Nanobody replacements at the surface of a TPR protein

The target was a tetratricopeptide repeat-containing protein from Bilateria.

Target sequence: MEGKELKATLKLARDAIRAKEYKETLKHCKSILKHDKSNYNALVFVGVAAEGLEQPEQAIAAYRKATDIAPEQGLAWQGLCSFYEKADKEAYKADLAMVYEKLMHLCSE

Starting nanobody: QVQLQESGGGLVQAGGSLRLSCAASGNISSIDRMGWYRQAPGKEREFVAAISRRGITAYADSVKGRFTISRDNAKNTVYLQMNSLKPEDTAVYYCASIASGYWGQGTQVTVSS

All structures and binding effects here are computed estimates, and only experiments could confirm them.

The first candidate was A58R in the nanobody's CDR2 (numbering runs sequentially along each chain). The alanine packed against target L96, A97 and Y100. Predicted affinity was far lower, and no reliable binding pose emerged. A long, charged arginine probably could not fit where a methyl group met a hydrophobic patch.

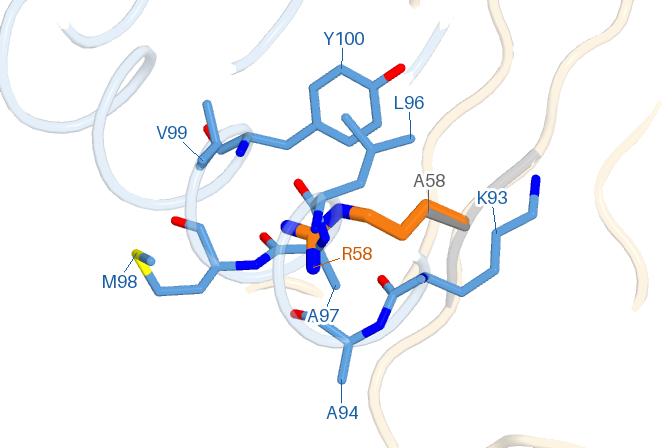
A58R overlaid on the parent's pose near target L96, A97 and Y100, with the old side chain gray, the new one orange and target residues blue. Here and below, any dashes link polar atoms that lie close in one sampled model; a bond that most other predictions lack is treated as absent in the text.

Next came S52T, at a CDR2 serine that only grazed target E85 and Y100. This was a predicted gain and became the parent. The threonine packed against E85, its extra methyl plausibly filling a small gap. Elsewhere, nanobody R45 picked up target M104 as nanobody A96 and I98 let go of it, and nanobody F47 formed a backbone hydrogen bond to target E101.

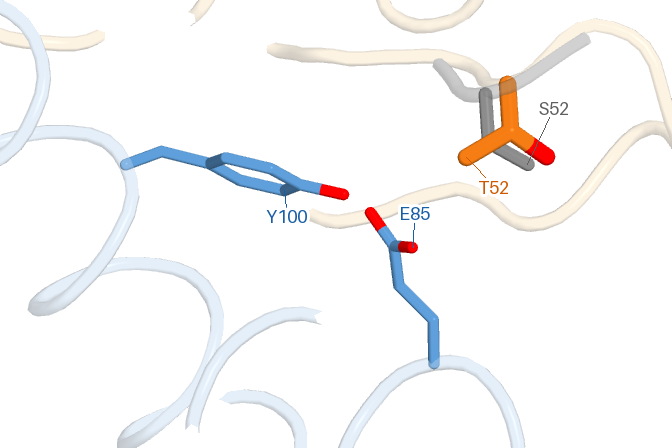
S52T beside target E85 and Y100.

T52Y put an aromatic ring in place of that threonine against target E85. Computed binding went down sharply, leaving no convincing pose. The space seemed to accommodate a methyl group but not a ring.

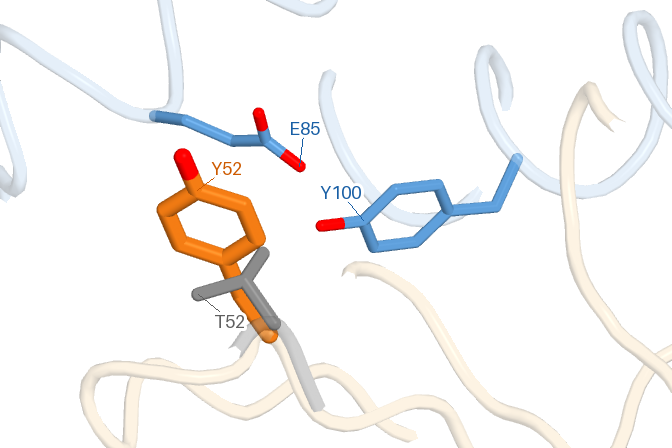
T52Y with target E85 and Y100.

In R33K + A50F + T52Y + G101I, the CDR1 arginine had packed on target C81 and E85 and formed a salt bridge with E85. Nanobody A50 had rested on target Y100, T52 had met E85, and CDR3's G101 had brushed target C107. This candidate was expected to be a much weaker binder and could not be placed with confidence. T52Y had done as much alone, so the other replacements could not be judged.

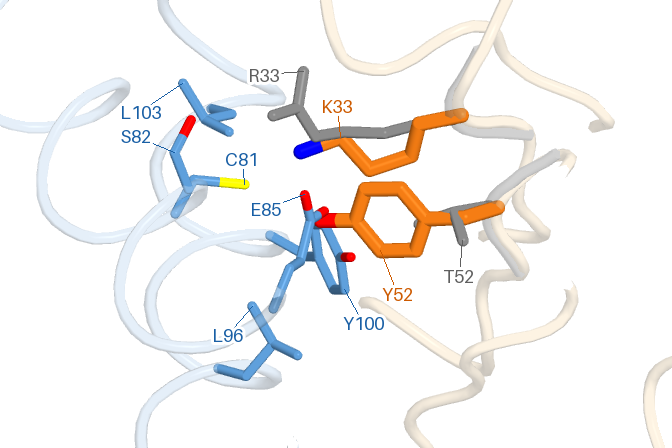
R33K and T52Y overlaid on the parent's pose near target C81, E85 and Y100.

I56V shortened a CDR2 side chain lying against target E85 and loop residue D88. Predicted affinity was higher, and this became the parent, carrying T52 and V56. The valine kept the D88 contact, while nanobody A99 now reached target L103. A smaller hydrophobic group may have sat more comfortably on this acidic edge.

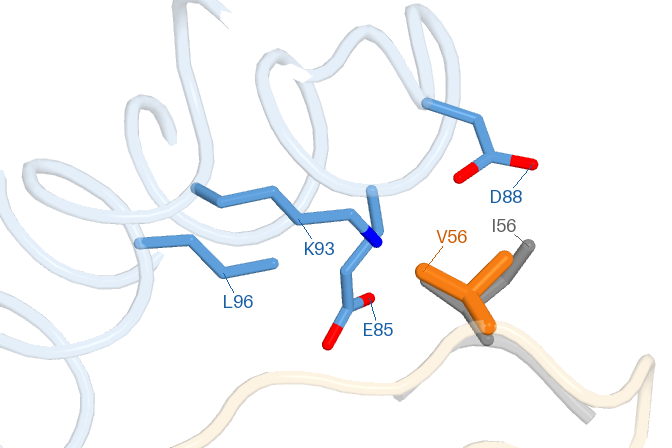
I56V near target E85, D88 and K93.

T52A + V56I + T57A + I98L followed. Nanobody T52 and V56 had touched target E85 and D88 respectively, T57 had made a backbone hydrogen bond to target K93, and CDR3's I98 had packed on target Y100 and L103. The result was a predicted loss. A52 and I56 kept their partners, but A57 hardly reached K93 and L98 held only Y100. Nanobody Y37 also lost its hydrogen bond to the Y100 backbone. Undoing I56V may have contributed, though no replacement could be singled out.

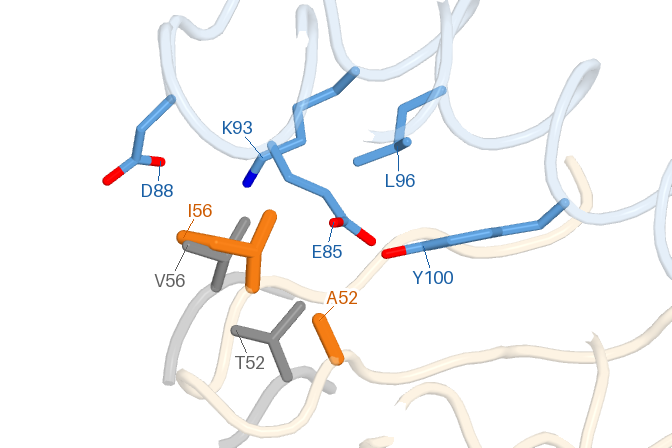
V56I and T52A near target E85, D88 and Y100.

A50S added a hydroxyl to the CDR2 alanine resting on target Y100. Computed binding fell steeply, with no dependable pose. The likely cost was crowding a polar group against the ring without a hydrogen-bond partner.

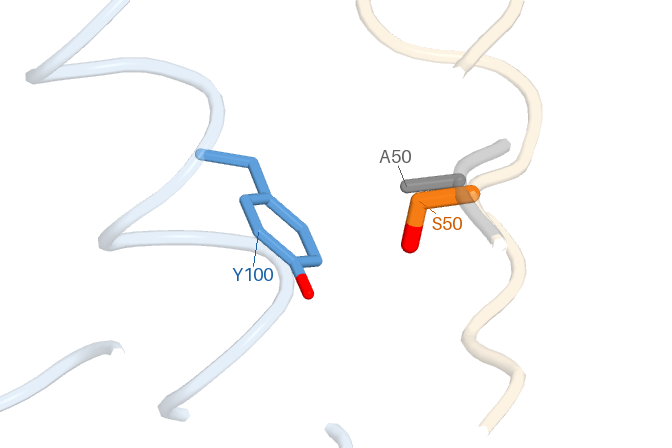
A50S next to target Y100.

A99L enlarged the CDR3 alanine that touched target L103. Predicted affinity was about the same, so the parent was kept. The leucine reached target Q78 as well as L103, suggesting that this spot had room to spare but offered little for filling it.

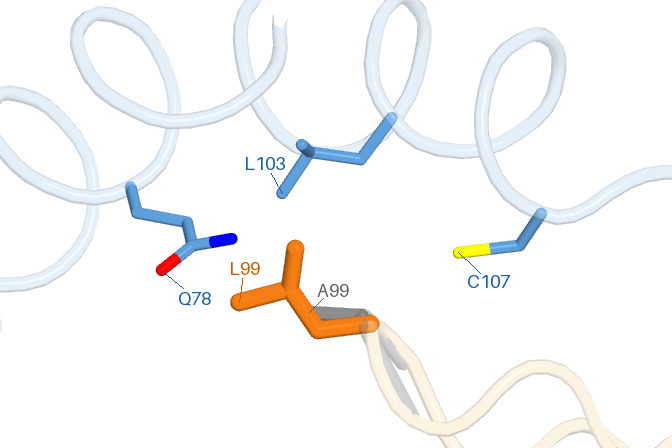
A99L among target Q78, L103 and C107.

R33N + A50F + T52V + V56W replaced the nanobody residues on target Y100 (A50), E85 (T52) and D88 (V56), along with R33. In this parent the arginine packed on target C81, E85 and Y100, hydrogen-bonded to S82 and formed the E85 salt bridge. A large predicted loss followed, and the model found no trustworthy pose. Removing the positive charge or forcing a ring into position 50 or 56 could each have been responsible.

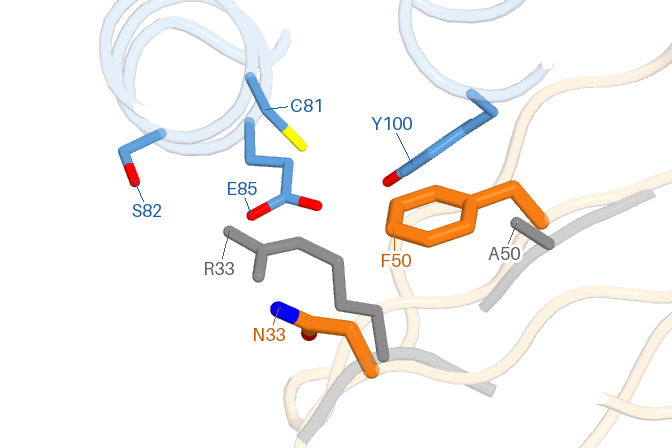
R33N and A50F overlaid on the parent's pose near target C81, S82, E85 and Y100.

A50G removed the methyl group that lay on target Y100. Computed binding was essentially unchanged, and the parent stayed. The glycine scarcely touched Y100, and nanobody R33 lost its hydrogen bond to target S82 while A58 regained target A97. Taken with A50S, this suggested that the methyl was dispensable and that the position mainly needed to stay tiny and free of polar side-chain groups.

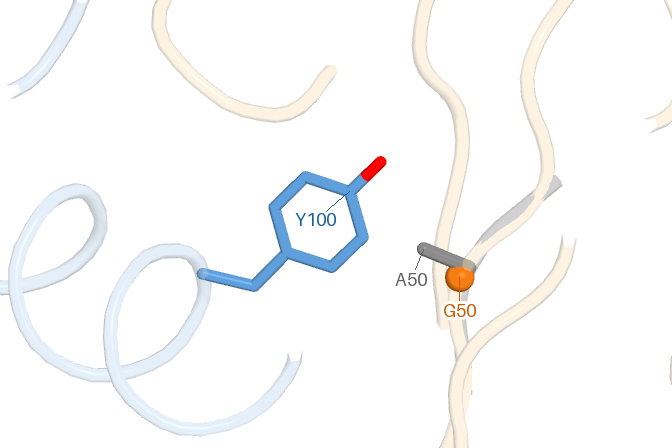
A50G next to target Y100.

R54I + T57V + Y59R + I98L involved CDR2 residues R54 and Y59, which just brushed target E85 and A97 respectively, plus T57 with its backbone bond to target K93 and I98 on target Y100 and L103. Predicted affinity was much lower, and no pose was well supported. I98L had appeared in an earlier predicted loss, but it was never tested alone and remained only a suspect.

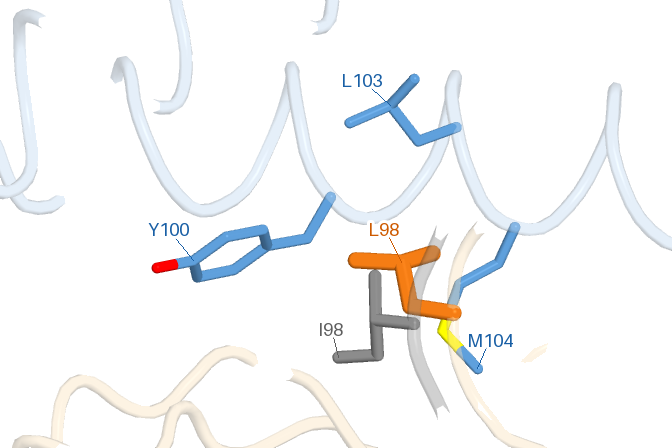
I98L with target Y100, L103 and M104.

R33I + A58Y + I98F + A99F removed the arginine's links to target C81, S82, E85 and Y100. It also put rings where nanobody A58 met target L96 and Y100, I98 met Y100 and L103, and A99 met L103. This candidate was expected to be a far weaker binder and had no credible pose. Crowding at position 58 would fit the A58R result, although the missing salt bridge or the other rings could also explain it.

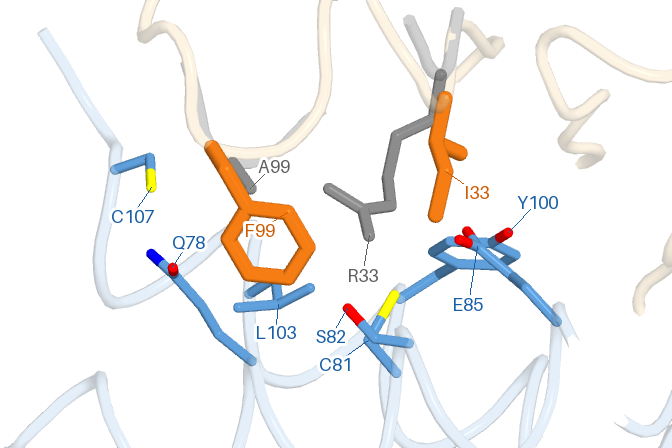
A99F and R33I overlaid on the parent's pose near target Q78, E85, Y100 and L103.

R53V changed a CDR2 arginine with no consistent target contact. There was no real predicted gain or loss, and it was not carried forward. The valine likewise stayed clear of the target, which probably explained the indifference, though nanobody A99 slipped off target L103.

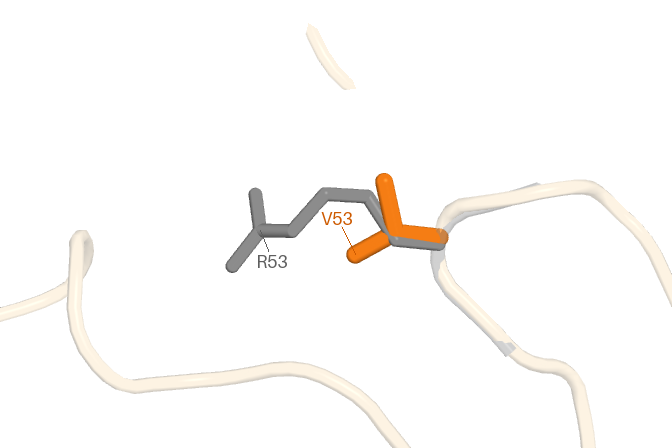
R53V, with no target residue near enough to draw.

I98W swapped the CDR3 isoleucine on target Y100 and L103 for tryptophan. Computed binding went down a long way. The tryptophan lay on target M104 instead, and the hydrogen bonds from nanobody R33 to target S82 and from Y37 to the target Y100 backbone disappeared, as did R45's packing on M104. The indole was probably too large for the isoleucine's seat and shifted the surrounding interface.

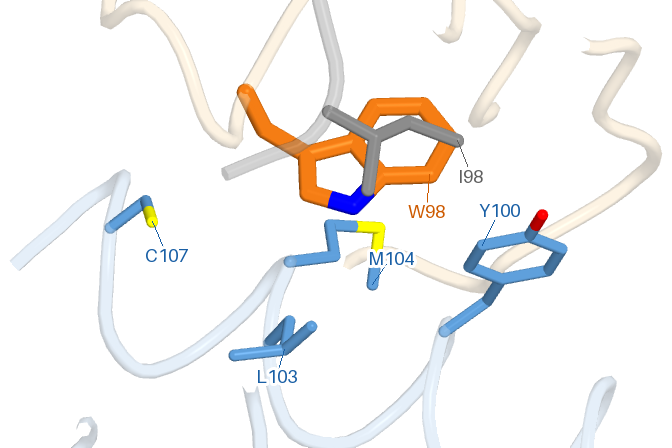
I98W among target Y100, L103, M104 and C107.

T57Y altered the CDR2 residue whose backbone hydrogen-bonded to target K93. Predicted affinity held level, leaving the parent in place. The tyrosine made the same bond, as might be expected of an interaction that uses the main chain rather than the side chain.

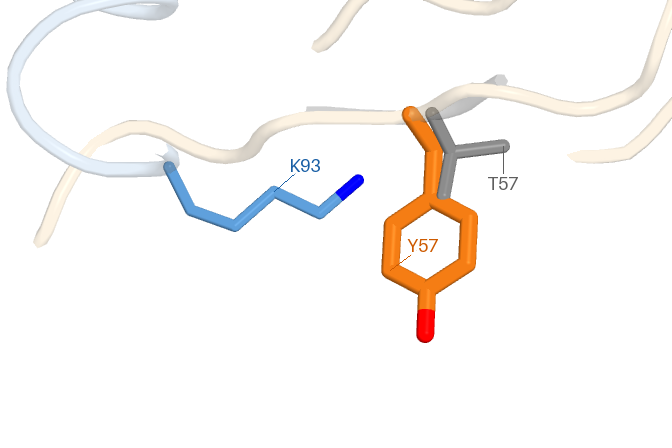
T57Y beside target K93.

In G35I + A50G + T52S + A99T, the CDR1 glycine had made no lasting target contact, while nanobody A50, T52 and A99 had packed on target Y100, E85 and L103 respectively. This candidate was expected to be a stronger binder and became the parent. I35 packed on target Y100 and M104, G50 only skimmed Y100, S52 still met E85, and T99 lightly touched target Q78. Nanobody R45 moved from M104 to target S108, hydrogen-bonding to its backbone and side chain. Nanobody D32 no longer sat near the like-charged target E85, and Y37 lost its hydrogen bond to the Y100 backbone.

A plausible reading was that I35 filled an empty hydrophobic space, with G50 making room for it. G35I was never isolated, however, so the predicted gain belonged to the combination.

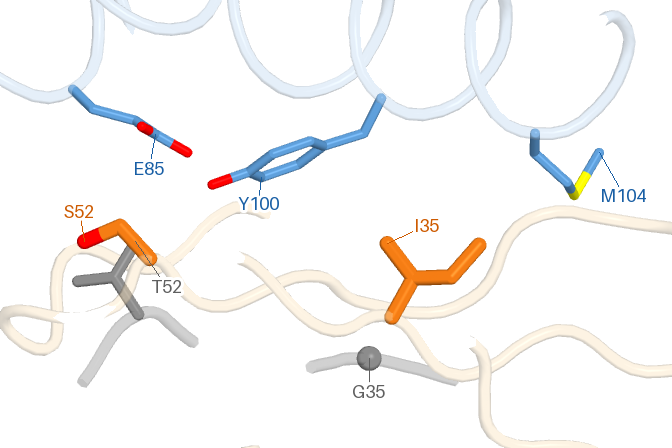
T52S and G35I with target E85, Y100 and M104.

That candidate was the best overall, with a confidently modelled interface and far higher predicted affinity than the starting nanobody. Position 52 had returned to serine, so the net change was G35I + A50G + I56V + A99T.

Final nanobody: QVQLQESGGGLVQAGGSLRLSCAASGNISSIDRMIWYRQAPGKEREFVAGISRRGVTAYADSVKGRFTISRDNAKNTVYLQMNSLKPEDTAVYYCASITSGYWGQGTQVTVSS

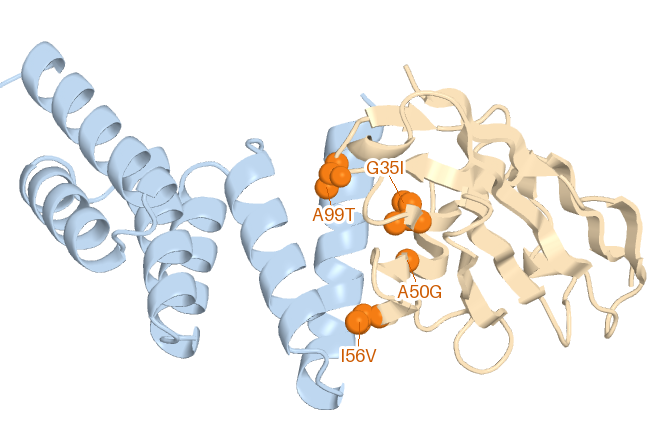
The whole final complex, with the target pale blue, the nanobody pale orange and side chains that differ from the start as orange spheres.

For this target, the predictions favored hydrophobic cover over the helical patch of L96, A97, Y100, L103 and M104. The nanobody supplied it with isoleucines at 35 and 98, aromatic Y37 and F47, and a small alanine at 58. Around that patch, the best model used nanobody R33 to engage target E85 and S82, R45 to hydrogen-bond to target S108, and the backbone of 57 to reach target K93. R33 was only replaced alongside other residues, so its importance was inferred from its contacts.

The predictions also favored alanine or glycine at nanobody position 50, serine or threonine at 52, and valine over isoleucine at 56. Positions 53, 57 and 99 tolerated the single replacements tried. The things to avoid were a hydroxyl at 50, a ring at 52, a long charged side chain at 58 and a residue as bulky as tryptophan at 98.